The starting design is an 82-residue minibinder with three helices and a short tail. Its target is a response regulator transcription factor from Alteromonadaceae, possibly just one domain of it.

Target: MSLSIEQALPSKPTLSFREALSKRENQIAEKILEGLPNKRIASELFISERTVKFHCHNIYRKLEIRSRHALIARYYRDALLQASMNEDRH

Starting design: MSPEERSQALDEERMREARRLARALEAARTDEERQRLMMRRAGLLVGMVADAVREGRLPQEQAEEVVDGVIEAAKKVIPEEQ

Predicted starting complex, target first:
Amino acid sequence: MSLSIEQALPSKPTLSFREALSKRENQIAEKILEGLPNKRIASELFISERTVKFHCHNIYRKLEIRSRHALIARYYRDALLQASMNEDRH
Amino acid sequence: MSPEERSQALDEERMREARRLARALEAARTDEERQRLMMRRAGLLVGMVADAVREGRLPQEQAEEVVDGVIEAAKKVIPEEQ
Repeated sequence: MSLSIEQALPSKPTLSFREALSKRENQIAEKILEGLPNKRIASELFISERTVKFHCHNIYRKLEIRSRHALIARYYRDALLQASMNEDRH
Repeated sequence: MSPEERSQALDEERMREARRLARALEAARTDEERQRLMMRRAGLLVGMVADAVREGRLPQEQAEEVVDGVIEAAKKVIPEEQ
């Protein structure tokens, strides 16, 4: 039996910091983590690039990070931390 | 299919797709395409490593080293500001 690509390759990242951000900020963070540039994020969400940049600024401030690279690092390190917490369960 | 067979099949599908994405990265013609492909590949690799940790197949420290390498590779493709 072969698995479907969607089972092997989730299309949306799961955000460890979802509760810290507004709904719109989470939508933008998800697209950042999918590798989309601000122009494309703006197009997909039907908002301006300036608005995307404004939300990015707020995301970084709320998460106490300084950059897009820091967001990416935070996301992947949190994913691994969650996996190790599940291993330690009794 | 047993849970072990399902886990192995999932890993095989992930490895197959990761190799396809690596080839696609070499052929990519735009920065946007490279960025999307890199993040998809990174997600696959981290997912595999995280599952291995959860299942006790990979020590945490080795997993952290792999994830750090994946992050650094992504940083080379994803600009700080877009």

The binder's second and third helices cradle a target helix: Ala42, Val46, Val53, Val67 and Ile71 cover the face bearing the target's Tyr76 and Leu80. The binder's Glu32 and Asp68 form salt bridges with the target's Arg40 and Arg77, respectively. Its tail runs past the target's Ser67, Arg68 and His69, and its first helix meets the target's N-terminal stretch. All structures and binding outcomes here are computed predictions, not measurements.

## Mutant 1: R54E/D68G

R54E/D68G is predicted to diminish binding. Glu54 keeps the old arginine's contact with the target's Ala83 and adds Asn86, but Gly68 cannot form a salt bridge with the target's Arg77. That loss is a plausible cost, as is putting flexible glycine in a helix.

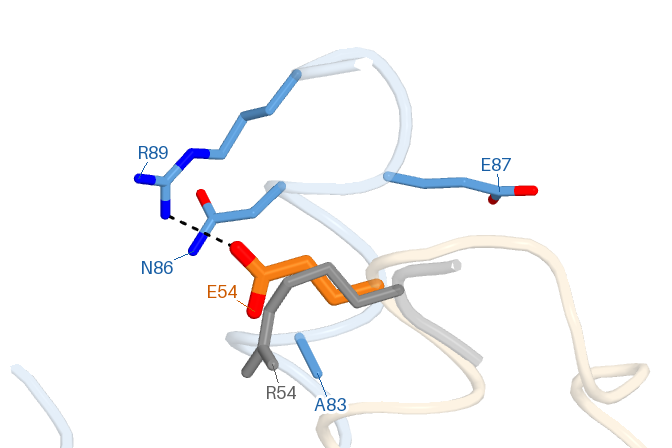
R54E beside the target's Ala83, Asn86, Glu87 and Arg89, with the old side chain gray, the new one orange and target residues blue. Each close-up shows one of several predicted models, with close polar atoms joined by dashes; the description keeps to bonds found in a majority of the models.

## Mutant 2: G56P/Q60E

For G56P/Q60E, the predicted binding is far weaker than the starting design's. No reliable pose emerges. Previously, Gly56 grazed the target's Glu87 and Gln60 rested against its Ser84. Proline may strain the binder's loop, or the new acid may be unwelcome near the target's Glu87.

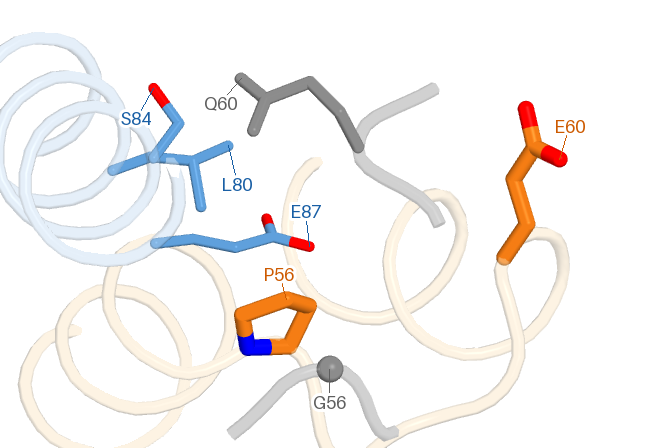
G56P/Q60E laid onto the earlier pose, near the target's Leu80, Ser84 and Glu87.

## Mutant 3: E32Q/V53I

Benchmarked against the running best, still the starting design, E32Q/V53I ranks lower for predicted binding. Gln32 reduces the salt bridge with the target's Arg40 to a hydrogen bond, while Ile53 touches the target's Leu80 and Ser84 just as valine did. The missing charge looks the likelier cause, although the binder's Ala63 also loses contact with that leucine.

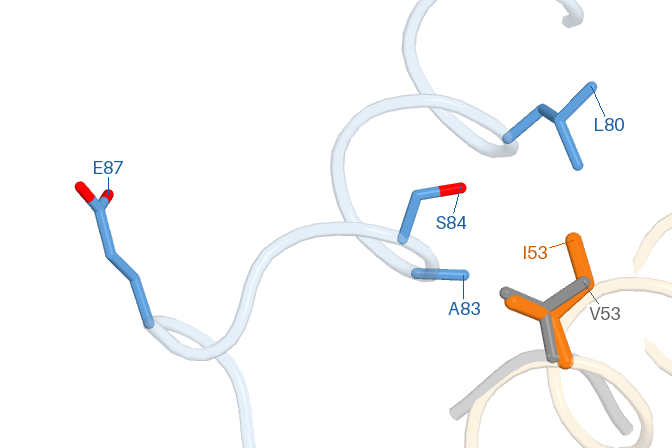
V53I with the target's Leu80, Ala83, Ser84 and Glu87.

## Mutant 4: L44M/R54K

Were the binder to take on L44M/R54K, we would expect essentially no change in binding. Met44 meets the target's Leu9 as leucine did. Lys54 keeps the positive charge, though it only brushes the target's Ala83, Asn86 and Glu87. Neither conservative mutation is carried forward.

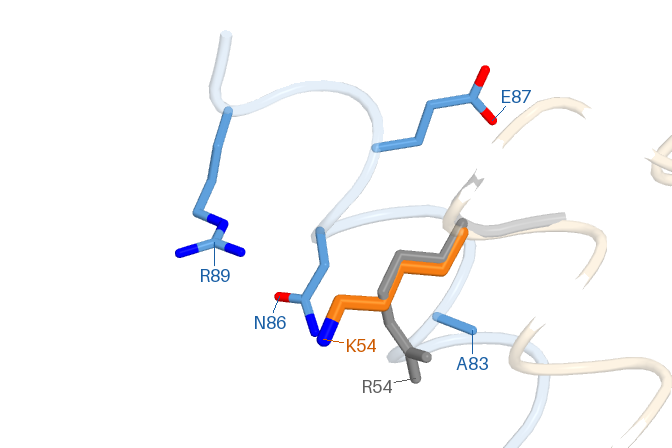
R54K with the target's Ala83, Asn86, Glu87 and Arg89.

## Mutant 5: R14M/I78E

Predicted affinity following R14M/I78E turns out much lower. The complex cannot be modelled with confidence. Arg14 hardly reached the target's Ala8, whereas Ile78 lay against the target's Arg68 and Ile72. Putting a charge into that partly nonpolar contact is the more obvious suspect.

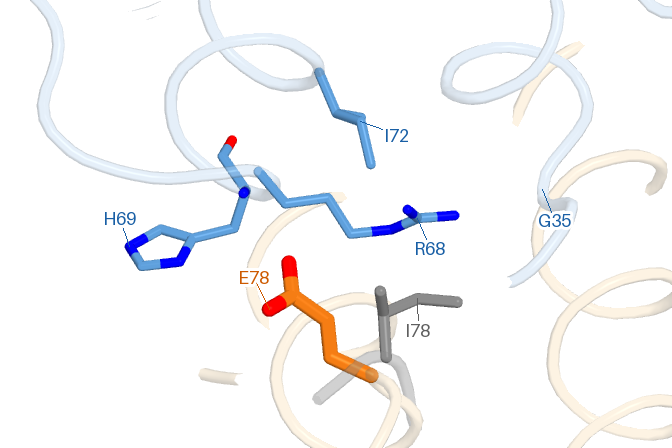
I78E with the target's Gly35, Arg68, His69 and Ile72.

## Mutant 6: A50V/E81D

Here A50V/E81D is examined, and it is predicted to enhance binding. Val50 settles against the target's Ala79 and Ala83, which alanine scarcely reached. Glu81 had no stable partner, but the shorter Asp81 forms a salt bridge with the target's Arg68 and hydrogen bonds to that residue's backbone and to the target's Tyr60. Either mutation could be responsible, and both pass into the new running best.

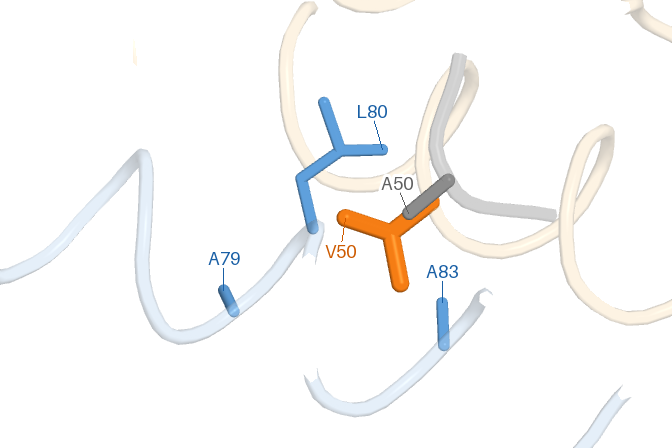
A50V with the target's Ala79, Leu80 and Ala83.

## Mutant 7: R54L/V67N

For R54L/V67N, predicted binding is greatly weakened relative to the running best. No dependable pose is found. Val67 sat against the target's Tyr76 and Leu80, where asparagine's polar amide would probably lack partners. Arg54 made only glancing contacts, but losing its charge may contribute too.

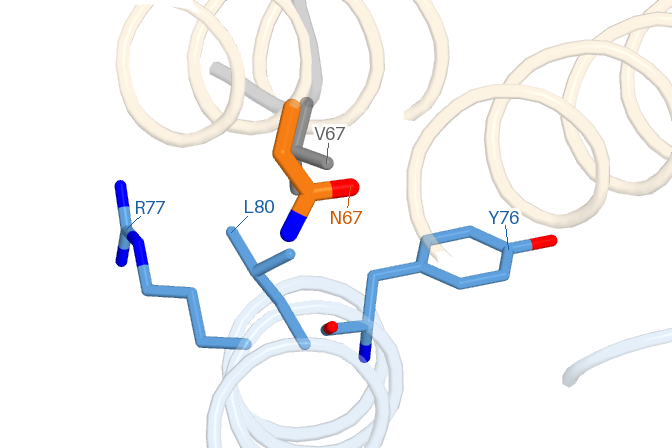
V67N laid onto the earlier pose, with the target's Tyr76, Arg77 and Leu80.

## Mutant 8: V53R/I78M

Set against the running best, V53R/I78M ranks lower for predicted binding. Arg53 gives up the target's Ala83 but gains a hydrogen bond to its Ser84 and a salt bridge with its Glu87. Met78 keeps isoleucine's contacts and adds the target's Gly35. However, the binder's Asp81 loses its hydrogen bonds to the target's Tyr60 and Arg68 backbone, which may outweigh those gains.

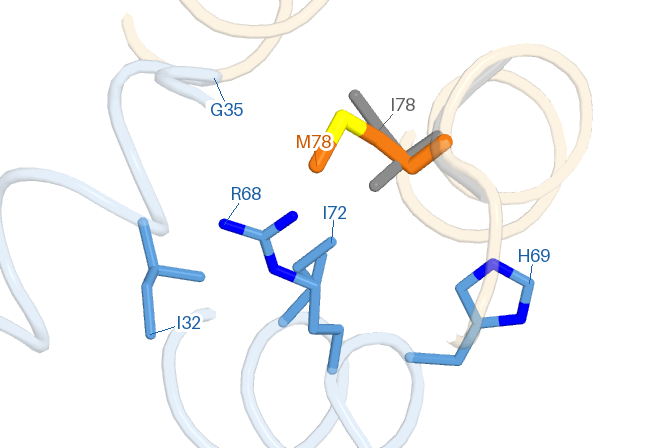
I78M with the target's Ile32, Gly35, Arg68, His69 and Ile72, the old binder laid onto the new pose.

## Mutant 9: E55D/A74V

Were the binder to adopt E55D/A74V, the expected result would be an improvement in binding. Position 55 has no lasting target contact before or after. Val74 reaches the target's Ile72, which alanine did not, although the binder's Ile78 lets go of it and Ile71 leaves the target's Tyr76. The new nonpolar contact is the likelier source of the gain. This mutant becomes the running best, with both mutations kept.

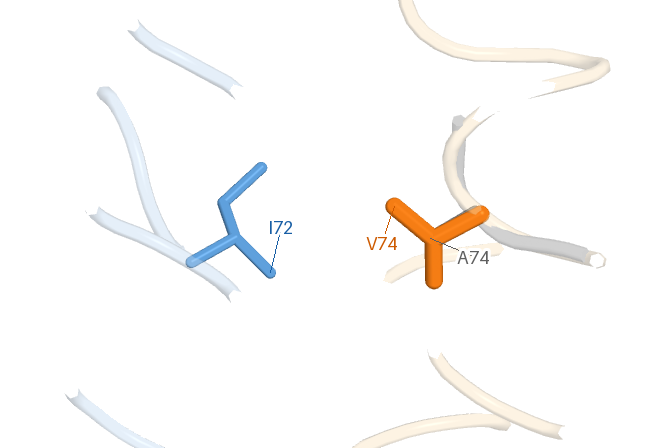
A74V with the target's Ile72, the old binder laid onto the new pose.

## Mutant 10: K75F/E80D

Computed affinity following K75F/E80D turns out far lower. Phe75 leans on the target's His69 as lysine did. Glu80 hydrogen-bonded to the target's Ser67, its His69 and the backbone of Arg68 and His69, but Asp80 keeps only the His69 side chain as a partner. Aspartate seems too short to span this site. The binder's Val74 also slips off the target's Ile72.

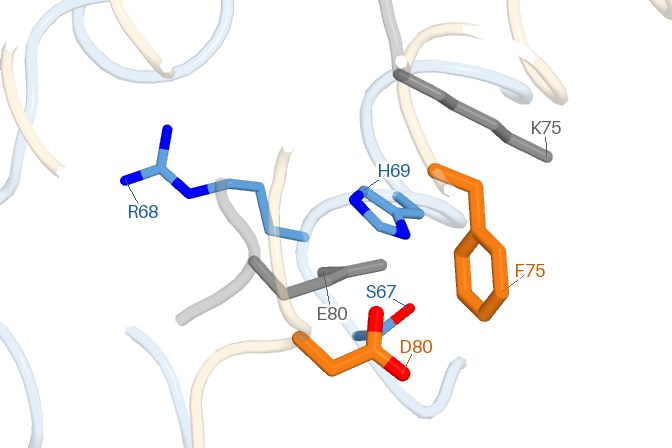
K75F/E80D with the target's Ser67, Arg68 and His69.

## Mutant 11: L10I/L44Y

Next comes L10I/L44Y, which leaves predicted binding about the same. Ile10 keeps the target's Ala8 and adds Leu3, while Tyr44 lies against the target's Leu9 and Pro10, where leucine only skimmed the proline. Extra contact with this N-terminal stretch apparently counts for little, and neither mutation is kept.

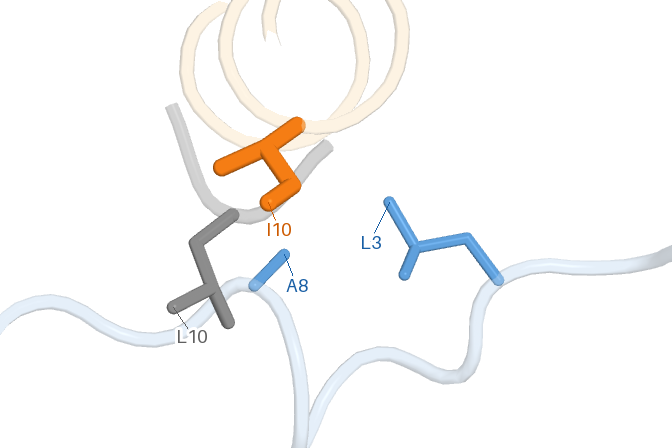
L10I with the target's Leu3 and Ala8, the old binder laid onto the new pose.

## Mutant 12: E17R/I71L

For E17R/I71L, predicted binding is essentially unchanged relative to the running best. Glu17 had no regular partner, and Arg17 just grazes the target's Leu9. Leu71 stays on the target's Ala73 and trades Arg77 for Ile72 and Tyr76, suggesting that either nonpolar isomer can serve. The running best stands.

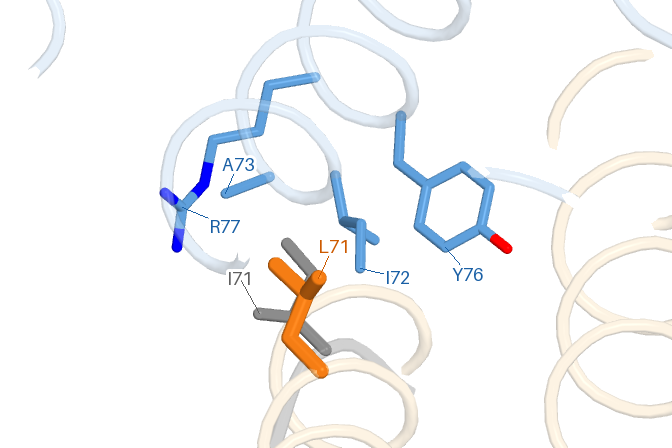
I71L with the target's Ile72, Ala73, Tyr76 and Arg77.

## Mutant 13: R54M/E80M

Compared with the running best, R54M/E80M ranks lower for predicted binding. Met54 rests on the target's Ala83, which arginine only brushed. Met80 still touches the target's His69, but all of glutamate's hydrogen bonds are gone. The loop around that histidine appears to need polar partners as well as contact.

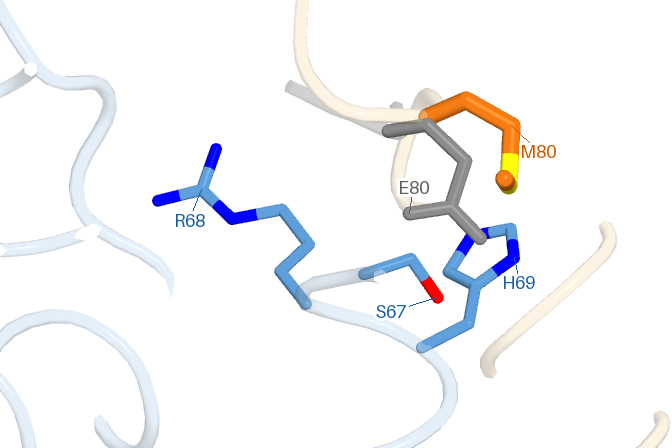
E80M with the target's Ser67, Arg68 and His69.

## Mutant 14: V46Q/V49A

Were the binder to take on V46Q/V49A, we would expect a loss of binding. Gln46 stays against the target's Tyr76 and adds a hydrogen bond to its backbone, while position 49 remains at the fringe of the target's Leu80. These contacts do not explain the decline. Removing two valines might loosen the binder's own packing.

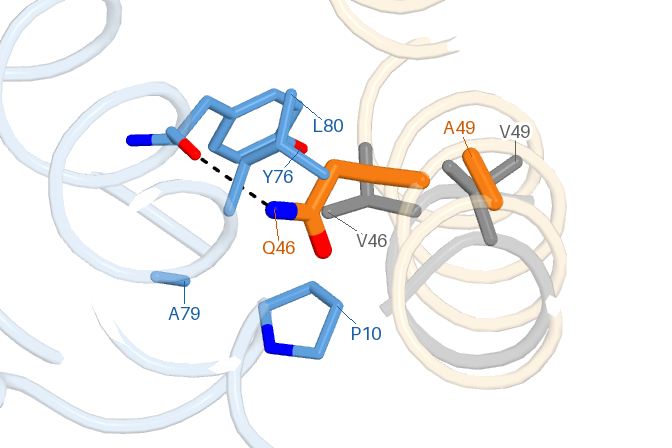
V46Q/V49A with the target's Pro10, Tyr76, Ala79 and Leu80.

## Mutant 15: E32R/D81A

Predicted affinity following E32R/D81A turns out lower. Arg32 replaces the salt bridge to the target's Arg40 with two positive charges side by side. Ala81 gives up aspartate's bonds to the target's Tyr60 and Arg68. Each mutation removes an acid from beside an arginine, so both plausibly contribute.

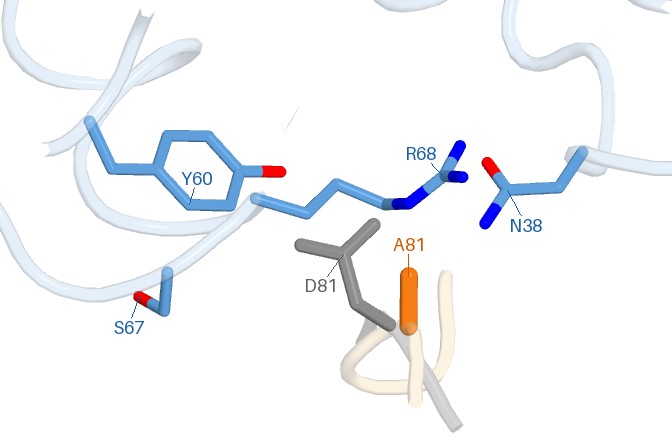
D81A with the target's Asn38, Tyr60, Ser67 and Arg68.

## Mutant 16: E32K/R54V

Here E32K/R54V is examined, and it diminishes predicted binding. Val54 makes closer contact with the target's Ala83 than arginine did, but Lys32 puts a positive charge next to the target's Arg40. Every mutant lacking Glu32 has fared worse, suggesting that its salt bridge matters, though each carried a second mutation.

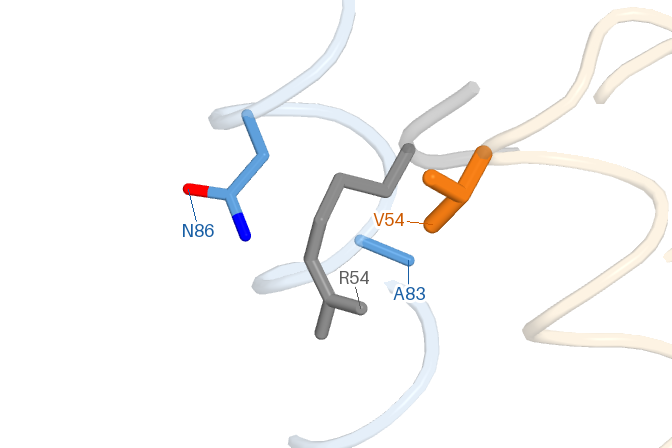
R54V with the target's Ala83 and Asn86.

## Mutant 17: A73Q/K75P

For A73Q/K75P, predicted binding is weakened relative to the running best. Binder position 73 has no steady contact either way, and Pro75 nearly loses the target's His69, on which lysine rested. The pose shifts, breaking hydrogen bonds from the binder's Ile78 to that histidine and from its Glu80 to the target's Ser67. Proline may distort the helix leading into the tail.

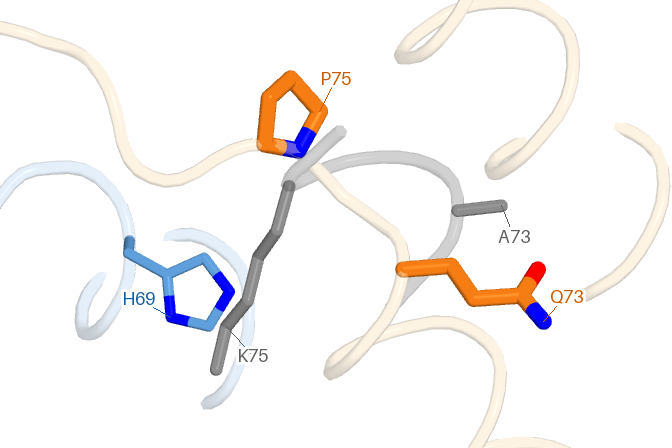
A73Q/K75P with the target's His69.

## Mutant 18: I71Q/E80M

Benchmarked against the running best, I71Q/E80M ranks lower for predicted binding. Gln71 keeps the target's Ala73, loses Arg77 and gains a hydrogen bond to the His69 backbone. Met80 again forfeits glutamate's hydrogen bonds to the target's loop, a probable cost that the new bond does not appear to repay.

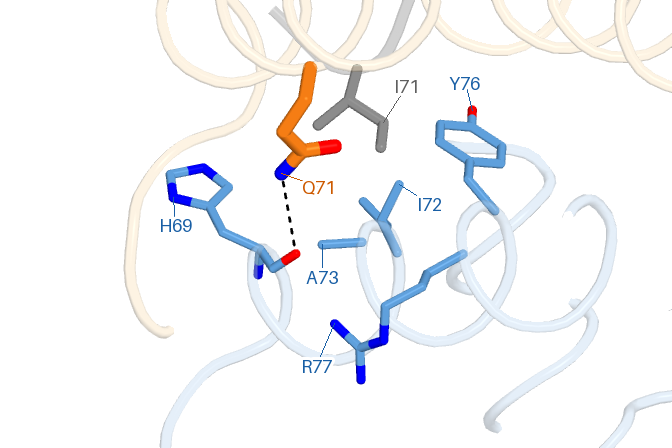
I71Q with the target's His69, Ile72, Ala73, Tyr76 and Arg77.

## What this target wants

The best design overall is mutant 9, which carries A50V/E55D/A74V/E81D. It has a confidently modelled interface and is predicted to bind better than the starting design.

Final design: MSPEERSQALDEERMREARRLARALEAARTDEERQRLMMRRAGLLVGMVVDAVRDGRLPQEQAEEVVDGVIEAVKKVIPEDQ

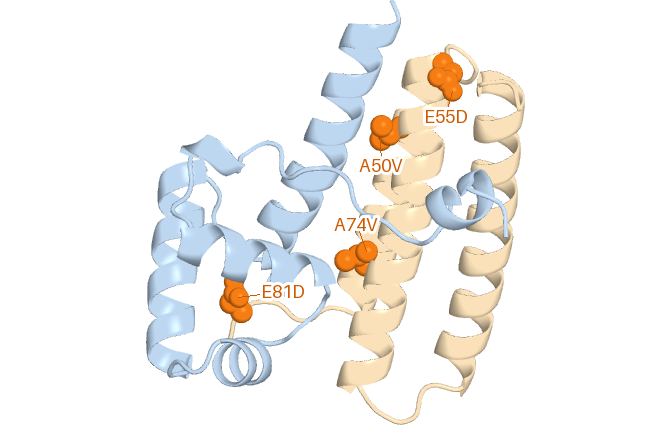
The final complex, with the target pale blue, the binder pale orange and side chains that differ from the start as orange spheres.

Because the mutations came in pairs, each position's role is an inference. The predictions favor a nonpolar face along the target's helix: the binder's Ala42, Val46 and Val67 on Tyr76, Val53 and Val67 on Leu80, and isoleucine or leucine at 71 on Ala73. Valines at binder positions 50 and 74 extend this face to the target's Ala79 and Ile72.

Around it, the predictions favor acids. The binder's Glu32, Asp68 and Asp81 pair with the target's Arg40, Arg77 and Arg68, respectively, while its Glu80 hydrogen-bonds to the loop from the target's Ser67 to His69. Length seems to matter, with glutamate preferred at 80 and aspartate at 81. Binder position 54 fares best with arginine or lysine, and positions 10, 17 and 44 look tolerant.

The predictions argue against neutralizing or reversing those acids, placing polar side chains at binder positions 46, 67, 71 or 78, and introducing proline at 56 or 75.